Researcher: A protein surface that mixes charged side chains, oily patches and exposed backbone is awkward to bind, because any polar group stripped of water needs a new partner. Our target is the divalent-cation tolerance protein CutA from Sphingomonas sp. Leaf33, and the binder is a nanobody, numbered sequentially rather than by an antibody scheme.

Target sequence: MATIALVHVTFADAAEAERIGSTMIAERLAACVAIHPPCRSIYRWAGKVERGQEVPATFKTAGMRAERLRAAILRLHSFELPVIETVIAEVDAAVERWVGEAIS

Starting nanobody: EVQLAESGGGLVEPGGSLRLSCAASGRTISKFRMGWGRQAPGKQRELVATIHRDVGTYYVDSVKGRFTISRDNAKNTVYLQMNSLKPEDTAVYYCNALDTKGRRGGTESWGQGTQVTVSS

Predicted structure:
Amino acid sequence: MATIALVHVTFADAAEAERIGSTMIAERLAACVAIHPPCRSIYRWAGKVERGQEVPATFKTAGMRAERLRAAILRLHSFELPVIETVIAEVDAAVERWVGEAIS
Amino acid sequence: EVQLAESGGGLVEPGGSLRLSCAASGRTISKFRMGWGRQAPGKQRELVATIHRDVGTYYVDSVKGRFTISRDNAKNTVYLQMNSLKPEDTAVYYCNALDTKGRRGGTESWGQGTQVTVSS
């Protein structure tokens, strides 16, 4: 069983998710991005509990490209402290090959 | 609210250079993430270069080594030096400003754009 990296992040809105998502694909930092429906977020910031809407997205890339992807998202992201999470996932070898070709 | 005014676009031959300027007003931009996006006909707007005091600079691969973003906080102005221009750089270039203060950041602002045309 082969592996790829999943990079999870939420964006301020759908327009940001689309813009940054499209850029990461065009830059070959990720093979694809799934942009999910908006979600409600509840979080503590600067001593206050805040509420808002965020747009979750999942990028798929190779393990060796995940840090470059994370850094690029960070530099483009609208949040002061975006939470960008990387998870290693098992996939079929054909999927790993496709991901590798998409980011080469 | 920040207002952005781009200038410096024009017609240039392949291999040429242009310097875009973005004068900001209404807010001091020293702590903003500033950037330049471009939109070619029929394509989505893409950010091609950004600059932030705390995070540094970022360039998409298609412009890396050819474009340089810089800022002058005393003049409240951001620049894009574009060298070795190619026909595929033809687009409307927009200045971008984002106040990243607060967890979710502030309003993202775009200017009205300046046309860059690269043709022989």
């Amino acid at each position: 069983m082969a592996t790829i990296a999943l990079v999870h992040v939420t964006f301020a809105d759908a327009a940001e998710a689309e813009r940054i998502g499209s850029t990461m694909i065009a830059e070959r930092l990720a093979a694809c991005v799934a942009i999910h429906p908006p979600c409600r977020s509840i979080y503590r910031w600067a001593g206050k509990v805040e509420r808002g809407q965020e747009v979750p997205a999942t990028f798929k890339t190779a393990g060796m490209r995940a840090e470059r992807l994370r850094a690029a998202i960070l530099r483009l992201h609208s949040f002061e402290l975006p939470v960008i999470e990387t998870v290693i996932a098992e996939v079929d070898a054909a999927v790993e090959r496709w991901v590798g070709e998409a980011i080469s | 609210e920040v207002q952005l005014a781009e200038s410096g676009g024009g017609l240039v031959e392949p291999g040429g250079s242009l310097r875009l300027s973005c004068a900001a007003s209404g807010r001091t931009i020293s702590k903003f993430r500033m950037g330049w996006g471009r939109q070619a006909p029929g394509k989505q707007r893409e950010l091609v270069a950004t600059i932030h005091r705390d995070v540094g600079t970022y360039y998409v691969d298609s412009v890396k080594g050819r474009f340089t973003i810089s800022r002058d906080n005393a003049k409240n102005t951001v620049y894009l030096q574009m060298n070795s221009l190619k026909p595929e750089d033809t687009a409307v270039y927009y200045c971008n400003a984002l106040d990243t203060k607060g967890r979710r950041g502030g309003t993202e602002s775009w200017g009205q754009g300046t046309q860059v045309t690269v043709s022989s």

Modeller: Every structure and outcome here is a computed prediction, and none comes from an assay. Each round mutates the parent, meaning the best design so far. The first parent is the starting nanobody, which has no reliable pose on CutA.

Researcher: Is Glu108→Asn, in CDR3, predicted to bind more or less tightly than the parent?

Modeller: About equally, so the parent stays. The mutation removes a negative charge, but Asn108 finds no consistent partner on the target.

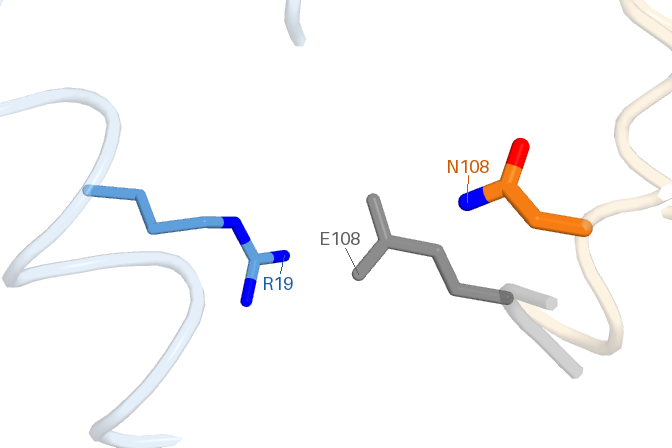
Glu108→Asn near target Arg19, with the old side chain gray, the new one orange and target residues blue. Dashes in these pictures mark polar contacts in a single prediction; the text goes by what most predictions agree on, which may be fewer bonds.

Researcher: How would you call the prediction for Arg33→Met + Thr100→Ser: better, worse or a tie?

Modeller: Worse. CDR1 loses a positive charge and CDR3 a methyl group. Neither parent nor variant docks convincingly, so contacts cannot say why.

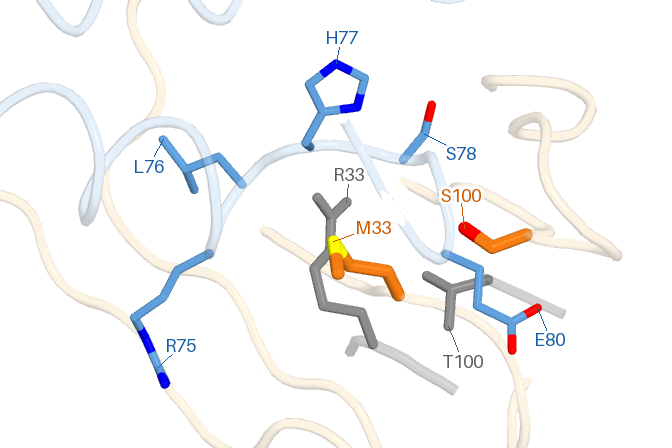
Arg33→Met + Thr100→Ser with target Arg75, Leu76, His77, Ser78 and Glu80.

Researcher: What does Tyr58→Asn + Leu98→Val do to predicted affinity?

Modeller: It reduces it. Both side chains shrink, one in CDR2 and one in CDR3. The pose remains uncertain, and neither mutation can be blamed alone.

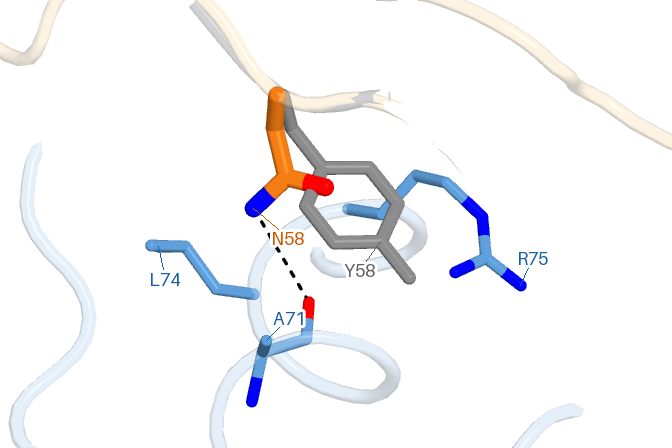
Tyr58→Asn with target Ala71, Leu74 and Arg75, the old binder laid onto the new pose.

Researcher: Does Thr50→Tyr + Arg104→Trp damage modelled binding?

Modeller: It does. Large aromatic rings in CDR2 and CDR3 offer more surface to bury, yet no dependable pose emerges.

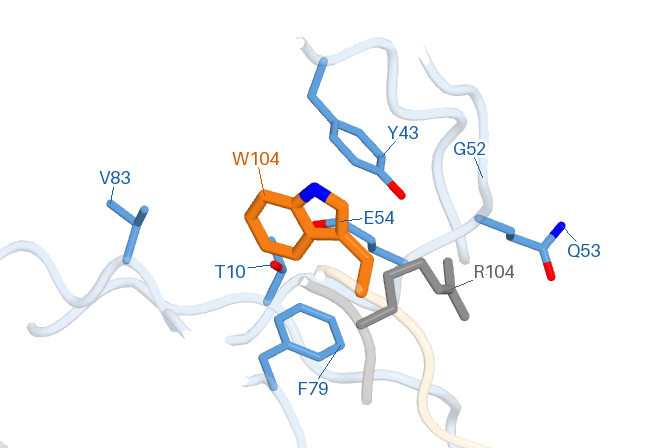
Arg104→Trp with target Thr10, Tyr43, Glu54 and Phe79.

Researcher: Should we expect tighter or looser binding from Arg103→Leu + Arg104→Tyr?

Modeller: Looser. Two neighbouring positive charges in CDR3 give way to an aliphatic chain and a ring, and the binder's placement is still unresolved.

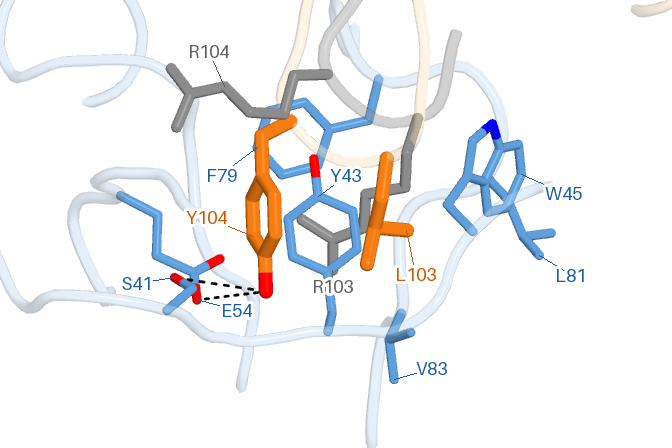
Arg103→Leu + Arg104→Tyr with target Tyr43, Trp45, Glu54 and Phe79.

Researcher: Where does Arg103→Val + Arg104→Tyr rank against the parent?

Modeller: Lower in the predictions, again without a trustworthy pose. Smaller, branched valine does not rescue the pair. The arginines may matter, but both variants also carry Tyr104, so the cause is open.

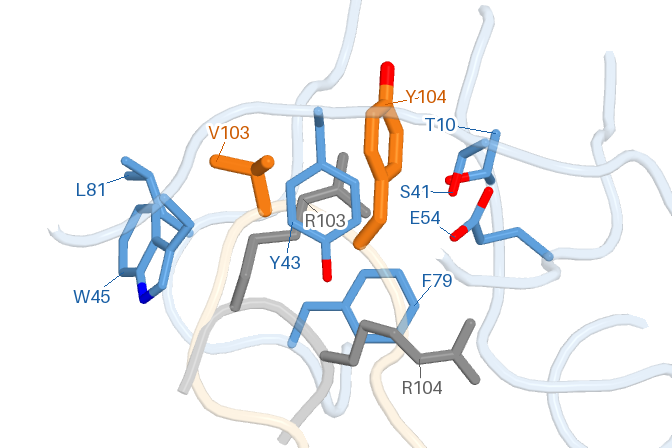
Arg103→Val + Arg104→Tyr with target Thr10, Tyr43, Trp45, Glu54 and Phe79.

Researcher: What is the computed effect on affinity of His52→Arg + Tyr58→Asn, both in CDR2?

Modeller: It rises, and this becomes the parent. There is now a defined pose. Arg52 packs against target Leu74 and hydrogen-bonds to the backbone of target Leu74, His77 and Phe79, where a helix runs into a loop. Helix ends expose carbonyl oxygens, which suit arginine's fan of hydrogen-bond donors. Asn58 rests against target Arg75. This round alone cannot divide the credit.

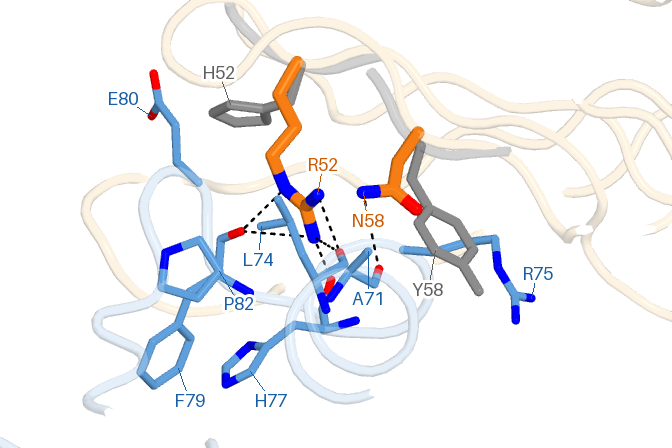
His52→Arg + Tyr58→Asn with target Leu74, Arg75, His77 and Phe79, the old binder laid onto the new pose.

Researcher: Is Arg52→Tyr + Gly102→Arg expected to harm binding?

Modeller: Yes, severely, and the pose is lost. Tyrosine's single hydroxyl is unlikely to replace arginine's three backbone partners. In CDR3, Gly102 only brushes target Trp45 and Glu80 in the parent, and a long charged chain there may add trouble of its own.

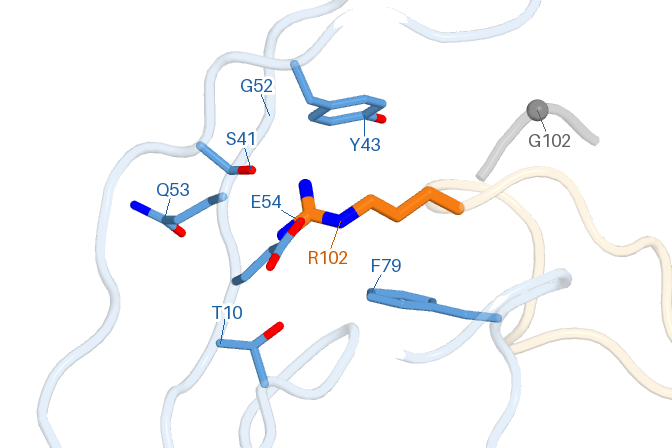
Gly102→Arg with target Tyr43, Glu54 and Phe79, the variant laid onto the earlier pose.

Researcher: With Arg52→His alone, is the modelled grip stronger or weaker?

Modeller: Weaker, and the pose becomes uncertain. This reversion keeps Asn58, so it isolates the contribution of Arg52. Histidine is shorter and usually neutral, and probably cannot bridge the backbone of target Leu74, His77 and Phe79.

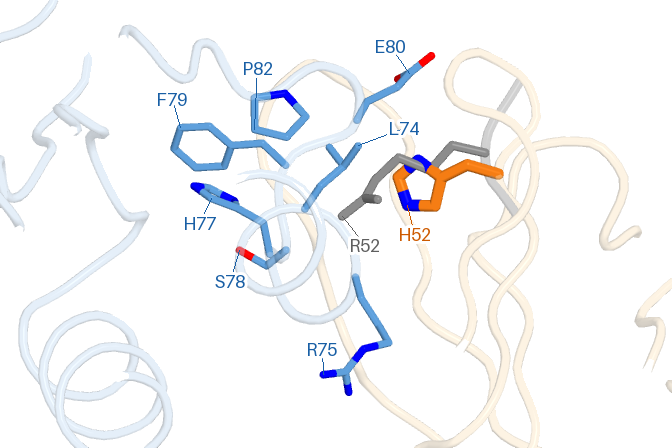
Arg52→His with target Leu74, His77, Phe79 and Glu80.

Researcher: Is Asn58→Gln a predicted win, loss or tie?

Modeller: A win, and it is carried forward. Asn58 touches only Arg75 on the target helix, whereas Gln58 also reaches Ala71 and Leu74. The extra methylene plausibly lets the same amide lie along more of the helix.

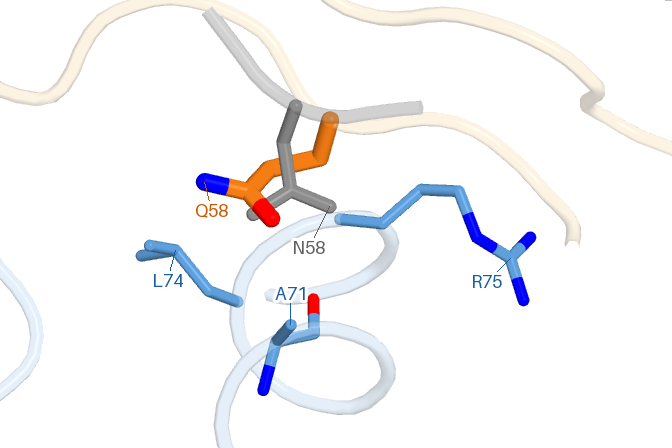
Asn58→Gln with target Ala71, Leu74 and Arg75.

Researcher: How does Gly105→Ser, in CDR3, change expected affinity?

Modeller: It raises it, so Ser105 joins the parent. Glycine grazes target Ala12, Ser78 and Phe79, and serine just as lightly meets Ala12, Asp13 and Ser78, which explains little. However, the backbone of binder Gly102 gains a hydrogen bond to target Glu80, so the less flexible serine may help by settling the loop.

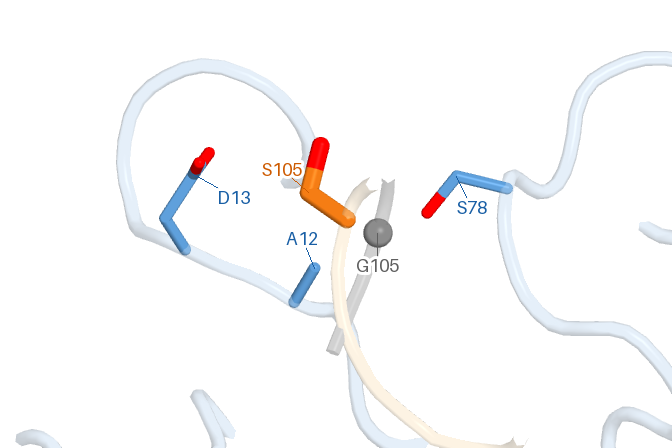
Gly105→Ser with target Ala12, Asp13 and Ser78.

Researcher: Does predicted binding suffer with Arg52→Glu + Arg103→Ser?

Modeller: It suffers badly, with no credible pose left. Glutamate cannot donate hydrogen bonds to the carbonyls that hold Arg52. In the parent, Arg103 forms a salt bridge with target Glu54, hydrogen-bonds to target Thr10 and lies against target Tyr43 and Phe79. Serine is probably too short for that job. Either loss could be responsible.

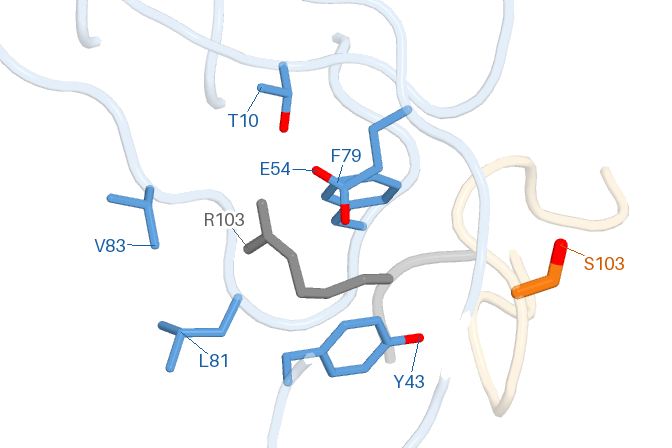
Arg103→Ser with target Thr10, Tyr43, Glu54 and Phe79, the variant laid onto the earlier pose.

Researcher: Does Arg103→Tyr bind more or less strongly in the model?

Modeller: Much less strongly. Tyrosine still packs against target Tyr43, Glu54 and Phe79, but the salt bridge and the bond to target Thr10 disappear. So does a backbone-to-backbone hydrogen bond between binder Gly102 and target Glu80. Filling this aromatic patch is apparently not enough without arginine's charge and donors.

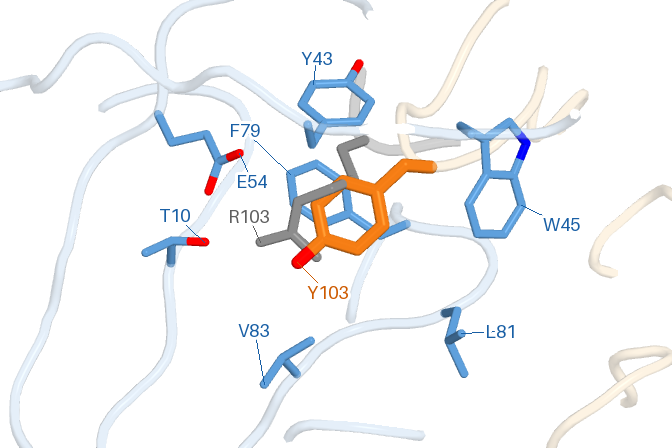
Arg103→Tyr with target Thr10, Tyr43, Glu54 and Phe79.

Researcher: What is the computed verdict on Arg52→Tyr + Thr100→Leu?

Modeller: Far worse, and the binder has no settled position. Thr100 sits against target Phe79 and Glu80 in the parent, and bulkier leucine may fit poorly there. The simpler inference is that Arg52 is missed, since every replacement so far has lost the pose.

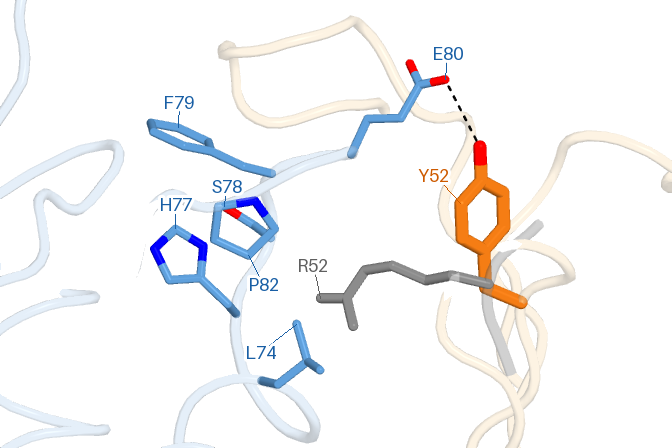
Arg52→Tyr with target Leu74, His77, Phe79 and Glu80.

Researcher: What happens to modelled affinity with Thr50→Ile + Ser105→Trp?

Modeller: It falls sharply. Thr50 packs against target Arg75, while Ile50 holds no lasting contact. Trp105 turns serine's light touch into packing on target Ser78, Phe79 and Glu80, with hydrogen bonds to that loop's backbone. The pose shifts, and binder Gln58 and Arg103 also gain contacts. But binder Arg33 loses its bonds to the backbone of target Leu76 and His77, and the backbone of framework Leu47 lets go of target Arg75. The new contacts seem not to repay that loss along the helix, though either mutation could drive the shift.

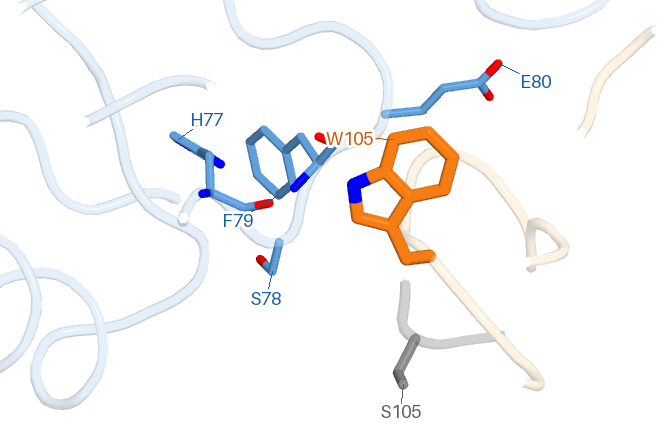
Ser105→Trp with target His77, Ser78, Phe79 and Glu80, the old binder laid onto the new pose.

Researcher: Does Arg33→Lys + Gly102→Pro weaken predicted binding?

Modeller: No, binding improves, and both are kept. Arg33 bonds to the backbone of target Leu76 and His77, and Lys33 to that of Arg75 and His77. Pro102 gives up glycine's hydrogen bonds to target Glu80, but packs against target Tyr43 and Trp45. Proline stacks well on aromatic rings and may also stiffen CDR3. Binder Lys101 takes over the backbone pairing with target Glu80, while Arg52 gains packing on target Pro82 and Arg103 on target Glu54. The two mutations' shares cannot be separated.

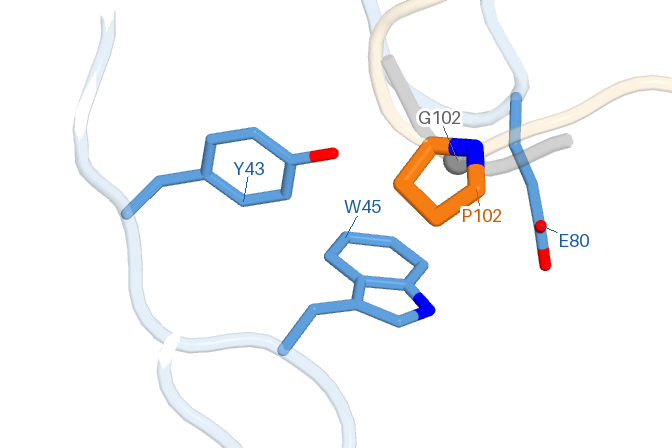
Gly102→Pro with target Tyr43, Trp45 and Glu80.

Researcher: Which design comes out best overall?

Modeller: That one, which carries Arg33→Lys + His52→Arg + Tyr58→Gln + Gly102→Pro + Gly105→Ser. It is predicted to bind far better than the start, with a confidently modelled interface.

Final nanobody: EVQLAESGGGLVEPGGSLRLSCAASGRTISKFKMGWGRQAPGKQRELVATIRRDVGTQYVDSVKGRFTISRDNAKNTVYLQMNSLKPEDTAVYYCNALDTKPRRSGTESWGQGTQVTVSS

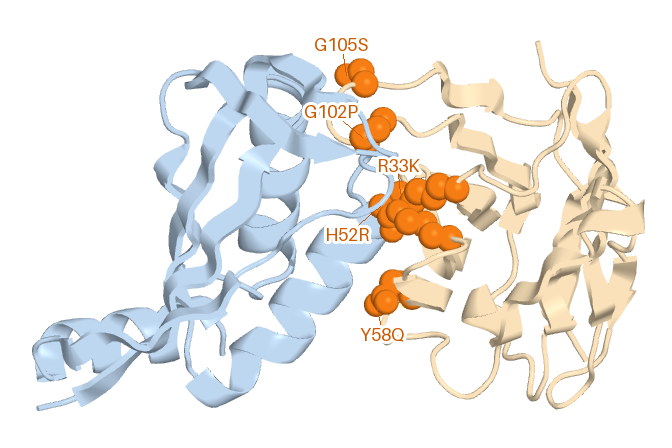
The whole final complex, with the target pale blue, the binder pale orange and side chains that differ from the start as orange spheres.

Researcher: What does this target want from a binder?

Modeller: The predictions favor two arginines, each supported by a single mutation. Binder Arg52 bonds to the backbone where the target helix ends, and binder Arg103 pairs with target Glu54 and Thr10 beside aromatic rings.

Around them, the favored design has a positively charged donor at binder position 33 for the target backbone, glutamine at 58 along the helix, proline at 102 against target Tyr43 and Trp45, and small serine at 105, which now hydrogen-bonds to target Asp13. Binder Leu47, Thr50 and Val60 gather around target Arg75, and Leu98, Thr100 and Lys101 follow the target loop from Ser78 to Glu80.

Further salt bridges, none tested singly, join binder Arg53, Asp61 and Arg104 to target Glu80, Arg68 and Glu50, respectively. Binder Asp54 remains close to the like charge of target Glu80, a possible liability.

The predictions argue against replacing either key arginine, and against adding bulk at the expense of hydrogen bonds to the helix end. Every variant that introduces tyrosine or tryptophan fares worse, although most carry another mutation too.